Scientist: The target is an alkaline shock protein from Caloramator, and the site mixes nonpolar side chains with charged ones across helices and loops. How does an antibody cover the greasy parts without stranding the polar groups beside them?

The target sequence is: METEINVNEMGQVKIAPEVISLIASMAVSEVQGVSDLTAGFTGDMLEKVGVKSPGKGIKVQLGENEVLIDVYLIVEYGVVIPELAKEVQRKVKLSVETMTGINVTQVNVHIQGVNFQKEVKDDDKLKK

The starting antibody Fv is: VH: QVHLEESGGGLVKPGGSLRLSCVASGFDFSFSALSWIRQAPGKGLEWLSYIGGIRGGTSNADSMKGRFTISRDNARSSLYLQVHSLRVEDTAVYYCARNGLDMKEGTLYLDHWGQGTLVTVSS VL: QSALTQPPSASGTPGQRVTISCSGSSSKIGGLPIHWYQQLPGTAPKLLIYSDTKRASGVPDRFSGSRSGTSASLAISGLRSEDEADYYCAAFDEDTKSTVFGTGTKVTVL

A model of the two together, with the target as the first chain:
Amino acid sequence: METEINVNEMGQVKIAPEVISLIASMAVSEVQGVSDLTAGFTGDMLEKVGVKSPGKGIKVQLGENEVLIDVYLIVEYGVVIPELAKEVQRKVKLSVETMTGINVTQVNVHIQGVNFQKEVKDDDKLKK
Amino acid sequence: QVHLEESGGGLVKPGGSLRLSCVASGFDFSFSALSWIRQAPGKGLEWLSYIGGIRGGTSNADSMKGRFTISRDNARSSLYLQVHSLRVEDTAVYYCARNGLDMKEGTLYLDHWGQGTLVTVSS
Amino acid sequence: QSALTQPPSASGTPGQRVTISCSGSSSKIGGLPIHWYQQLPGTAPKLLIYSDTKRASGVPDRFSGSRSGTSASLAISGLRSEDEADYYCAAFDEDTKSTVFGTGTKVTVL
């Protein structure tokens, strides 16, 4: 009988929440219509002092075999918010589950604001 | 550079069992999802099973449930398919393949394939 | 029955353009991004096109993919004898974490 080789041979494999938040932020950046991720008031204050925080706007609650992810977004003007939120949920879940093998049970999408600045179409751009 | 090599195929009688192996190199195996696919002689491709990275969440084709078990050993960069209660219709070439992730389009594809290992089930 | 249907065969003479369709049995399946694989006689499949239009590394630009609604197509321009192979479309269903392969198309170079 062959001995099954698994993670028990090396102990437990633990995945830091920061890895999950990084993967999630990469997936969010691929959703058209997302302007930015925002950590809310507290996280925005830290970013103002020049600390770049990968996974900004992502909150991860990691359980035994599952994870709950909260995503805090600024969206571009004119997006269809319910459809954008479904795409965020879909891409985050797919990317995290593919790379880590952890079951993503929830992706909660929090729309924090709207960016009104679209592509620049300005009569004055040629003067400069 | 990416390399996948299957082994463990052979001739087996109906009701028998085999363990198929796939040794990988040239990429970060632990963060890669992988799949098993088979092709019966003269037939098309049939997806069998999928395993996600690190913790290895799995998905299996309905027709294979209860008889096939996918697993991985990240320390050895190896993927396995344990096949039980083999039937004549399980005769096929079995391929392992790496799942590429297209984050932008939100889909998976099979970006690198092994050369396959033949399983022949015959009395 | 496969959820992705391809014509069983296609043929052309050297230099011609051959097009292979891939149609889903439902609007859900037909709307999924389509990937294309080439299987030369006696060999393992190889990725040609992923996500409808993206060419895999090392694949000549005479292979191209396109989409119209719920139908995807693979085109081979400047057909060569070495293009004689079986071609499969495929899709990934994220709900079931499963891959669906098309029925396959045998391309013959006359």
């Amino acid at each position: 009988m062959e001995t099954e080789i698994n993670v028990n041979e090396m102990g437990q494999v633990k995945i830091a929440p920061e890895v999950i938040s990084l993967i999630a932020s990469m997936a969010v950046s691929e959703v058209q219509g997302v302007s930015d991720l925002t950590a809310g008031f507290t996280g925005d204050m830290l970013e103002k002092v020049g600390v770049k925080s990968p996974g900004k706007g992502i909150k991860v609650q990691l359980g035994e075999n599952e994870v709950l992810i909260d995503v805090y977004l600024i969206v571009e003007y004119g997006v269809v918010i319910p459809e954008l939120a479904k795409e965020v949920q879909r891409k985050v879940k797919l990317s995290v589950e593919t790379m880590t093998g952890i079951n993503v049970t929830q992706v909660n999408v929090h729309i924090q604001g709207v960016n009104f600045q679209k592509e620049v179409k300005d009569d004055d751009k040629l003067k400069k | 550079q990416v390399h996948l090599e299957e082994s463990g195929g052979g001739l087996v009688k109906p009701g028998g069992s085999l363990r198929l192996s796939c040794v990988a190199s040239g990429f970060d195996f632990s963060f890669s999802a992988l799949s098993w696919i088979r092709q019966a002689p003269g037939k098309g491709l049939e997806w069998l099973s999928y395993i996600g990275g690190i913790r290895g969440g799995t998905s299996n084709a309905d027709s294979m449930k209860g008889r096939f078990t996918i697993s991985r050993d990240n320390a050895r960069s190896s993927l396995y398919l344990q096949v039980h209660s083999l039937r004549v219709e399980d005769t096929a070439v079995y391929y392992c393949a790496r799942n590429g992730l297209d984050m932008k389009e939100g889909t998976l594809y099979l970006d690198h394939w092994g050369q396959g290992t033949l399983v022949t089930v015959s009395s | 029955q496969s959820a992705l249907t391809q014509p069983p065969s296609a043929s052309g003479t050297p230099g011609q353009r051959v097009t292979i369709s891939c149609s889903g049995s439902s609007s859900k399946i037909g709307g999924l991004p389509i990937h294309w694989y080439q299987q030369l006689p006696g060999t393992a499949p190889k990725l040609l096109i992923y996500s409808d239009t993206k060419r895999a590394s090392g694949v000549p630009d005479r292979f191209s993919g396109s989409r119209s609604g719920t139908s995807a197509s693979l085109a081979i321009s400047g057909l060569r004898s070495e293009d004689e192979a079986d071609y499969y479309c495929a899709a990934f269903d994220e709900d079931t974490k499963s891959t669906v392969f098309g029925t396959g198309t045998k391309v013959t170079v006359l």

Colleague: That depends on what each antibody residue faces. Every structure and outcome here is predicted, and none is measured. H: and L: mark the antibody's heavy and light chains, each numbered sequentially, and residues without a prefix belong to the target.

Scientist: How does H:G52S, in CDR-H2, affect the favourability of binding?

Colleague: It is predicted to go up. H:Gly52 only grazes Glu97, Thr98 and Gly101, whereas serine rests against Thr98, probably filling a little unused space. Elsewhere, H:Arg55 loses its hydrogen bond to the backbone of Glu64, and L:Phe92 comes away from Leu94. Even so, this becomes the best design so far, and the serine is carried forward.

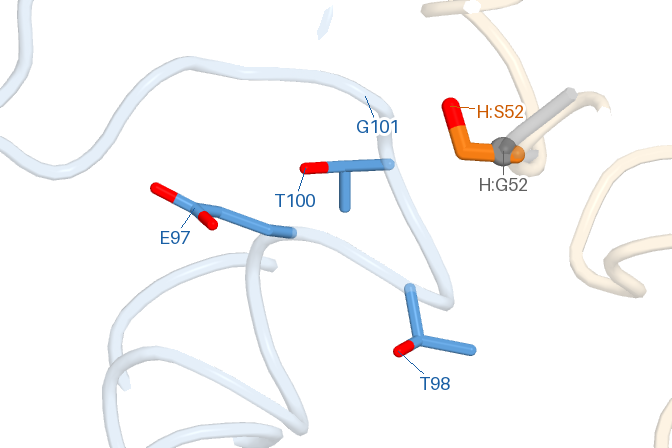
H:G52S near Glu97, Thr98, Thr100 and Gly101, with the old residue in gray, the new one in orange and the target's residues in blue. Here and below, any dashes link polar atoms that lie close in one sampled model; the text counts only contacts that most of the models share.

Scientist: Consider H:G106Y, in CDR-H3. Does it raise, lower or preserve binding?

Colleague: It lowers predicted binding sharply. H:Gly106 hydrogen-bonds to Arg90 through its backbone. With tyrosine, the antibody cannot be placed reliably on the target, so there are no new contacts to read. A large ring may not fit where the loop runs so close to the target's helix.

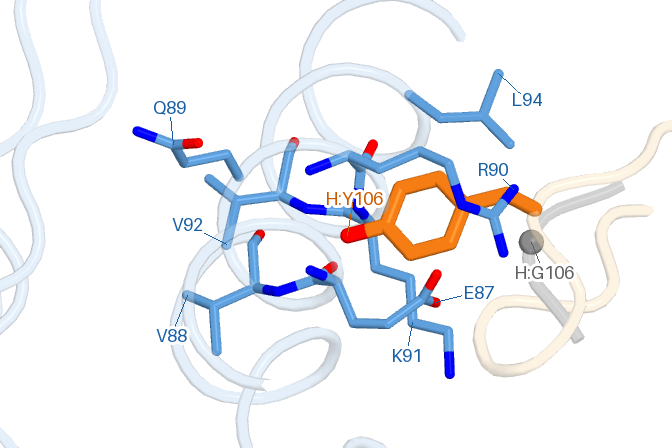
H:G106Y laid onto the earlier design's pose, near Glu87, Arg90, Lys91 and Leu94.

Scientist: Tell me whether H:G106N improves affinity.

Colleague: No, predicted affinity is about steady. Asparagine lies against Arg90, Lys91 and Leu94, while H:Met103 gains contact with Glu30 and L:Phe92 returns to Leu94. However, the backbone hydrogen bonds from H:Gly106 and H:Glu105 to Arg90 go, as does the packing of L:Glu94 against Arg90 and of H:Leu101 against Met99. Gains and losses seem to cancel, and the glycine stays.

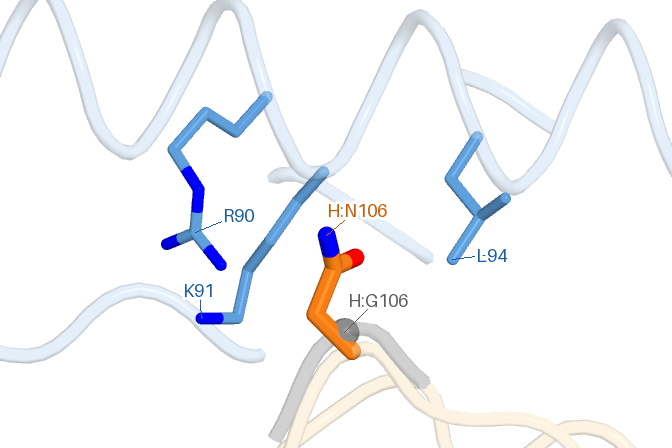
H:G106N with the target's Arg90, Lys91 and Leu94.

Scientist: Is binding lost with H:A33L, in CDR-H1?

Colleague: Yes, modelled binding declines steeply. H:Ala33 just brushes Thr98, which might suggest room to grow, but the leucine variant yields no trustworthy complex. The gap is perhaps too small for three more carbons.

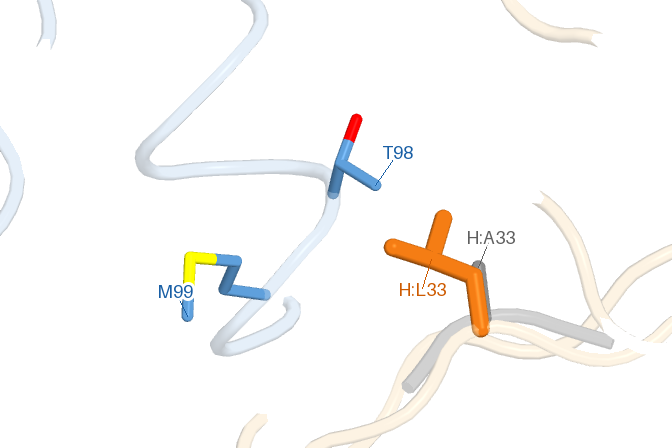
H:A33L superimposed on the earlier design's pose, beside Thr98 and Met99.

Scientist: What does H:R55D, in CDR-H2, do to the favourability of binding?

Colleague: It goes far down in the prediction. H:Arg55 makes a backbone-to-backbone hydrogen bond with Thr100 and leans on Gly101 and Ile102. With aspartate, no dependable binding arrangement emerges. I infer that a short carboxylate cannot replace the nonpolar stretch of arginine's side chain, and is costly to pull out of water here.

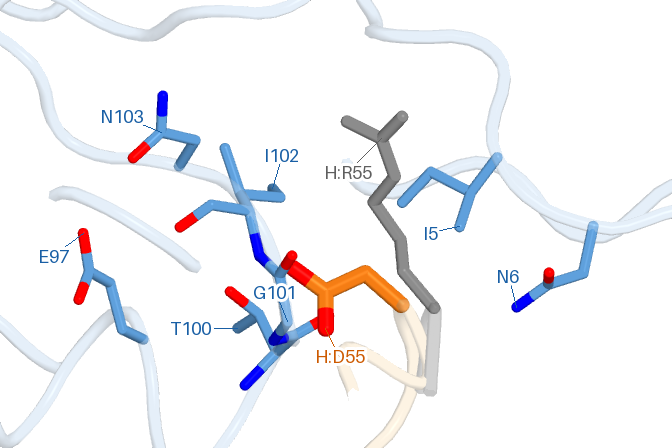
H:R55D laid onto the earlier design's pose, near Ile5, Glu97, Thr100, Gly101 and Ile102.

Scientist: Take H:G53P, in the same loop. Is binding raised, lowered or preserved?

Colleague: It is predicted to be much lower. The backbone of H:Gly53 hydrogen-bonds to the backbones of Thr98 and Gly101, while the proline variant has no convincing placement. Proline lacks an amide hydrogen and restricts the backbone's angles, and either could spoil this close pairing.

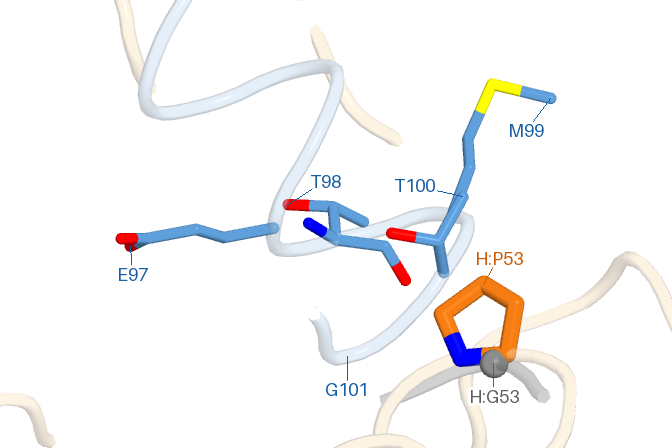
H:G53P overlaid on the earlier design's pose, with the target from Glu97 to Gly101.

Scientist: Does H:A33T improve affinity for the target?

Colleague: No, computed affinity drops a long way. Alanine's light touch on Thr98 gives way to a complex too uncertain to interpret. Threonine is smaller and more polar than leucine, yet both fare badly, which suggests that the trouble is bulk beyond a methyl group.

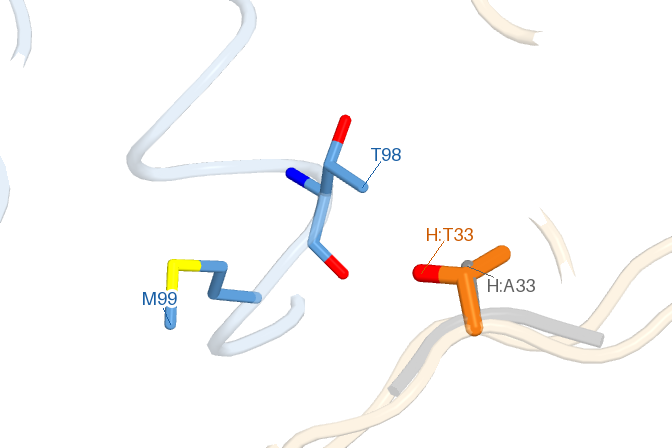
H:A33T laid onto the earlier design's pose, next to Thr98 and Met99.

Scientist: Is binding lost with H:G106E?

Colleague: Yes, predicted binding declines greatly. In place of glycine's backbone hydrogen bond, glutamate packs against Arg90 and Lys91 and forms salt bridges with both, but it also sits near the negative Glu87. H:Glu105 loses its backbone bond to Arg90, H:Leu101 leaves Met99 and H:Lys104 leaves Glu30, although H:Met103 picks up Ala27 and Glu30, and L:Glu94 picks up Leu94. Repulsion and a disturbed loop plausibly outweigh the salt bridges, since uncharged asparagine is tolerated.

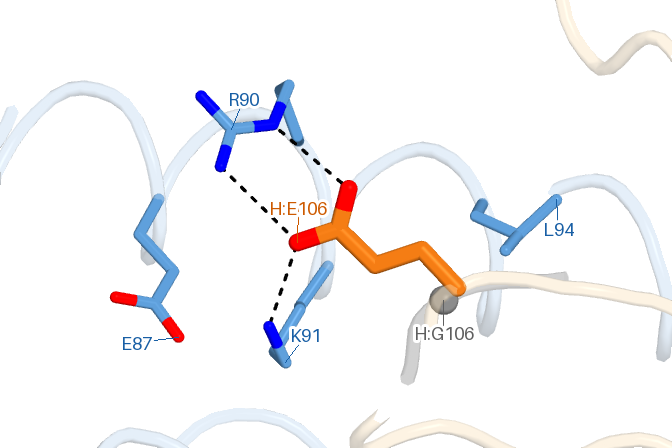
H:G106E among Glu87, Arg90, Lys91 and Leu94.

Scientist: How is the favourability of binding affected by H:M103N, in CDR-H3?

Colleague: It is expected to go down. H:Met103 lies against Met26, whereas asparagine hydrogen-bonds to Glu30 and Ser95 and touches Lys91. Nearby, H:Leu101 loses Met99 and H:Lys104 loses Glu30. In CDR-H2, H:Ser52 gains a hydrogen bond to the Gly101 backbone, and H:Arg55 trades Gly101 for Ile15. New hydrogen bonds largely replace bonds to water, so they may not repay the lost nonpolar packing.

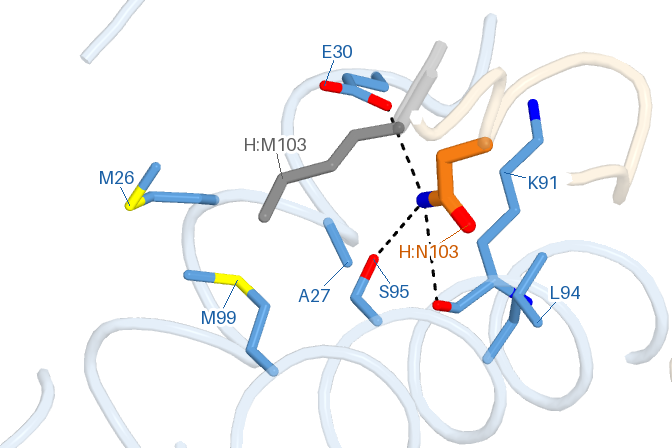
H:M103N with Met26, Glu30, Lys91, Ser95 and Met99.

Scientist: Consider H:F31E, in CDR-H1. Which way does binding move, if at all?

Colleague: Predicted binding falls heavily. The ring of H:Phe31 covers Val19 and Met99, and with glutamate no reliable complex is found. A carboxylate is probably a poor partner for those two hydrophobic side chains, which offer nothing to balance its charge.

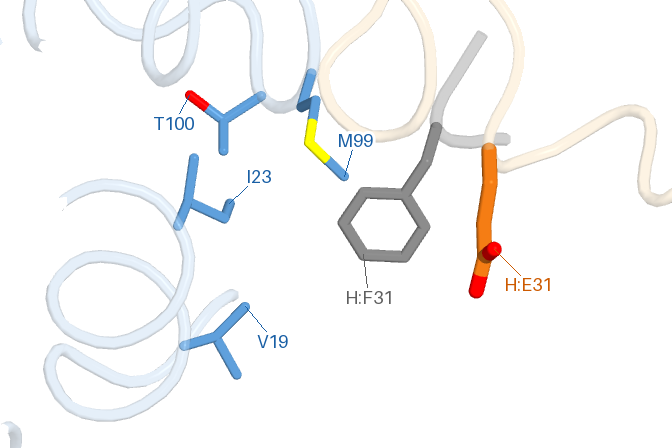
H:F31E with Val19, Ile23, Met99 and Thr100.

Scientist: Can you tell me whether H:G53Q improves affinity?

Colleague: No, modelled affinity drops sharply. Glycine pairs with the backbones of Thr98 and Gly101, but glutamine leaves the antibody's position unresolved. Unlike proline, it keeps the amide hydrogen, so a missing donor cannot explain both results. More likely, the close approach needs glycine's small size or its freedom of backbone angles.

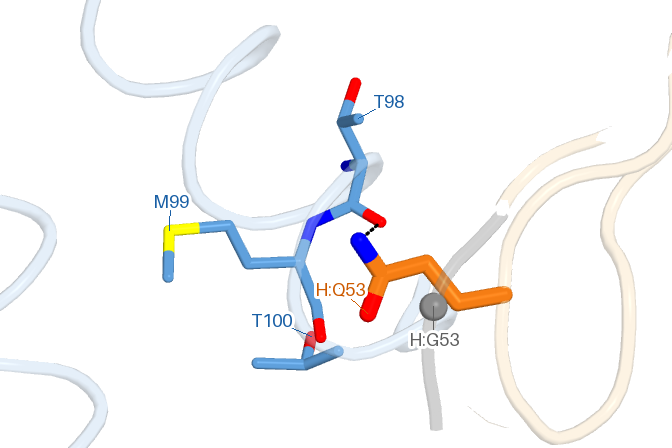
H:G53Q beside Thr98, Met99 and Thr100.

Scientist: Is binding lost with H:R55L?

Colleague: No, a large gain is predicted. Leucine keeps arginine's backbone hydrogen bond with Thr100 and its contacts with Gly101 and Ile102, and adds packing against Ile5, Ile15 and Thr100. H:Gly53 gives up its bond to Gly101. The three isoleucines appear to form a hydrophobic patch that suits leucine better than charged arginine or aspartate. This variant, carrying H:G52S and H:R55L, becomes the best design so far.

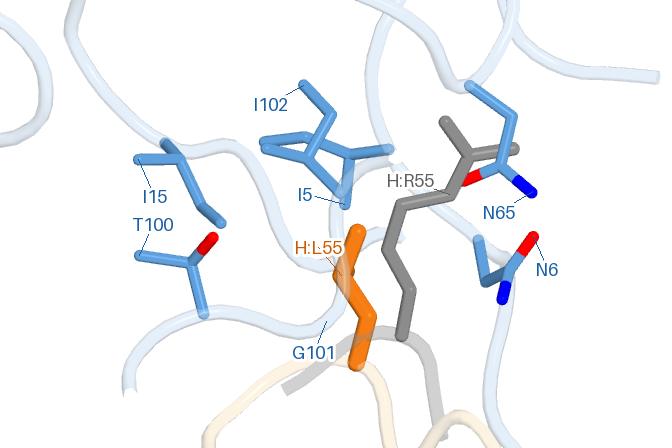
H:R55L among Ile5, Ile15, Thr100, Gly101 and Ile102.

Scientist: What happens to the favourability of binding with H:L108D, in CDR-H3?

Colleague: It is computed to go far down. H:Leu108 sits against Thr98, which aspartate hardly reaches. The likely cost is both the lost packing and a charge left at the interface without a partner.

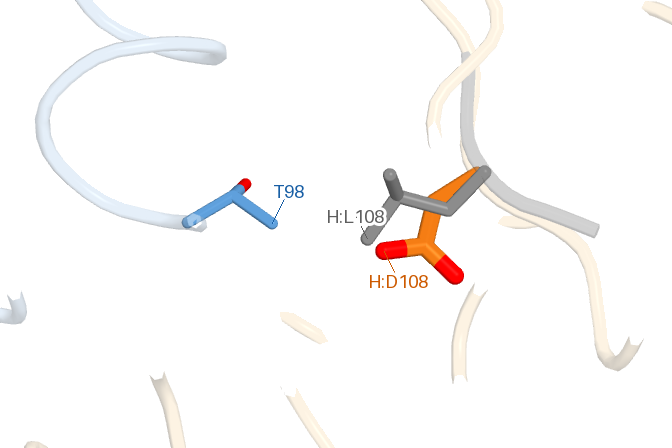
H:L108D with the target's Thr98.

Scientist: Take H:F31R. Does it raise, lower or preserve binding?

Colleague: It lowers predicted binding by a wide margin. Arginine keeps phenylalanine's contact with Met99 but not with Val19, and H:Leu101 also slips off Met99. With both a negative and a positive replacement doing poorly, this patch seems to need nonpolar cover.

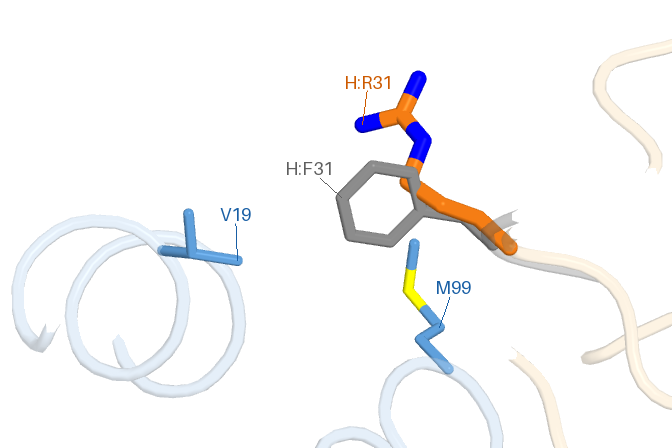
H:F31R next to Val19 and Met99.

Scientist: Does H:L108P improve affinity?

Colleague: No, expected affinity drops steeply. Proline contacts Leu94 instead of leucine's partner, Thr98, while H:Met103 gains Ala27 and H:Leu101 loses Met99. Nonpolar character alone is apparently insufficient. Proline and aspartate both give up the packing against Thr98, so leucine's reach may be what matters, and proline may also reshape the loop.

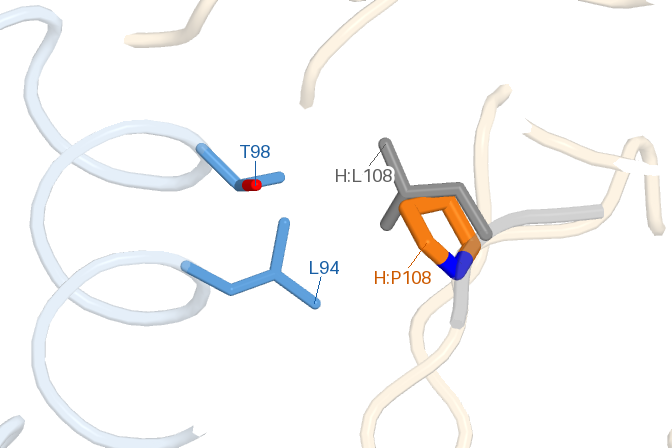
H:L108P with Leu94 and Thr98.

Scientist: Is binding lost with H:L55V?

Colleague: No, it is roughly preserved in the prediction. Valine retains the backbone bond with Thr100 and the packing against Ile5, Thr100 and Gly101, but lacks leucine's contacts with Ile15 and Ile102. Those two therefore seem dispensable when an uncharged, nonpolar side chain holds the rest. With no clear gain, leucine stays.

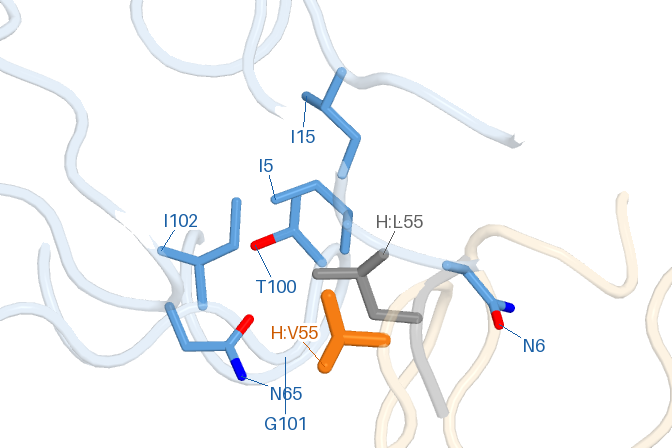
H:L55V near Ile5, Ile15, Thr100, Gly101 and Ile102.

Scientist: Which design is best overall?

Colleague: The one with H:G52S and H:R55L. It is predicted to bind far better than the starting antibody, and its interface is modelled with confidence.

Its sequence is: VH: QVHLEESGGGLVKPGGSLRLSCVASGFDFSFSALSWIRQAPGKGLEWLSYISGILGGTSNADSMKGRFTISRDNARSSLYLQVHSLRVEDTAVYYCARNGLDMKEGTLYLDHWGQGTLVTVSS VL: QSALTQPPSASGTPGQRVTISCSGSSSKIGGLPIHWYQQLPGTAPKLLIYSDTKRASGVPDRFSGSRSGTSASLAISGLRSEDEADYYCAAFDEDTKSTVFGTGTKVTVL

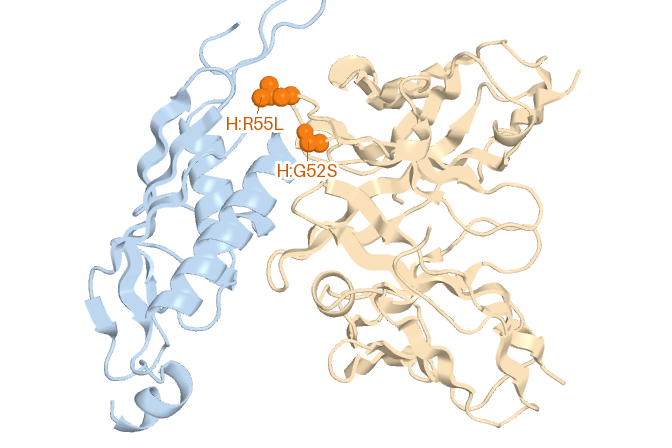
The whole final complex, with the target in pale blue, the antibody in pale orange and the side chains changed by H:G52S and H:R55L as orange spheres.

Scientist: So what does this target want from a binder?

Colleague: The predictions favour nonpolar cover around a close backbone pairing. In CDR-H2, that means H:Gly53 bonded to Thr98, the small H:Ser52 beside it, H:Ile54 against Ile15 and Thr100, and H:Leu55 or H:Val55 reaching Ile5 while bonding to the Thr100 backbone. They also favour the ring of H:Phe31 over Val19 and Met99, H:Met103 against Met26, and H:Leu108 against Thr98.

H:Leu101 covers Leu94, Ser95 and Met99, and salt bridges join L:Glu94 to Arg90 and L:Lys97 to Glu97, though no substitution tests these residues or H:Ile54. H:Gly106 bonds to Arg90 through its backbone and tolerates asparagine, but not tyrosine or glutamate.

The predictions argue against enlarging H:Ala33 or H:Gly53, putting charge in place of H:Phe31, H:Leu55 or H:Leu108, and swapping H:Leu108 for proline. They also caution against adding hydrogen bonds or salt bridges in CDR-H3 at the expense of contacts the loop already makes.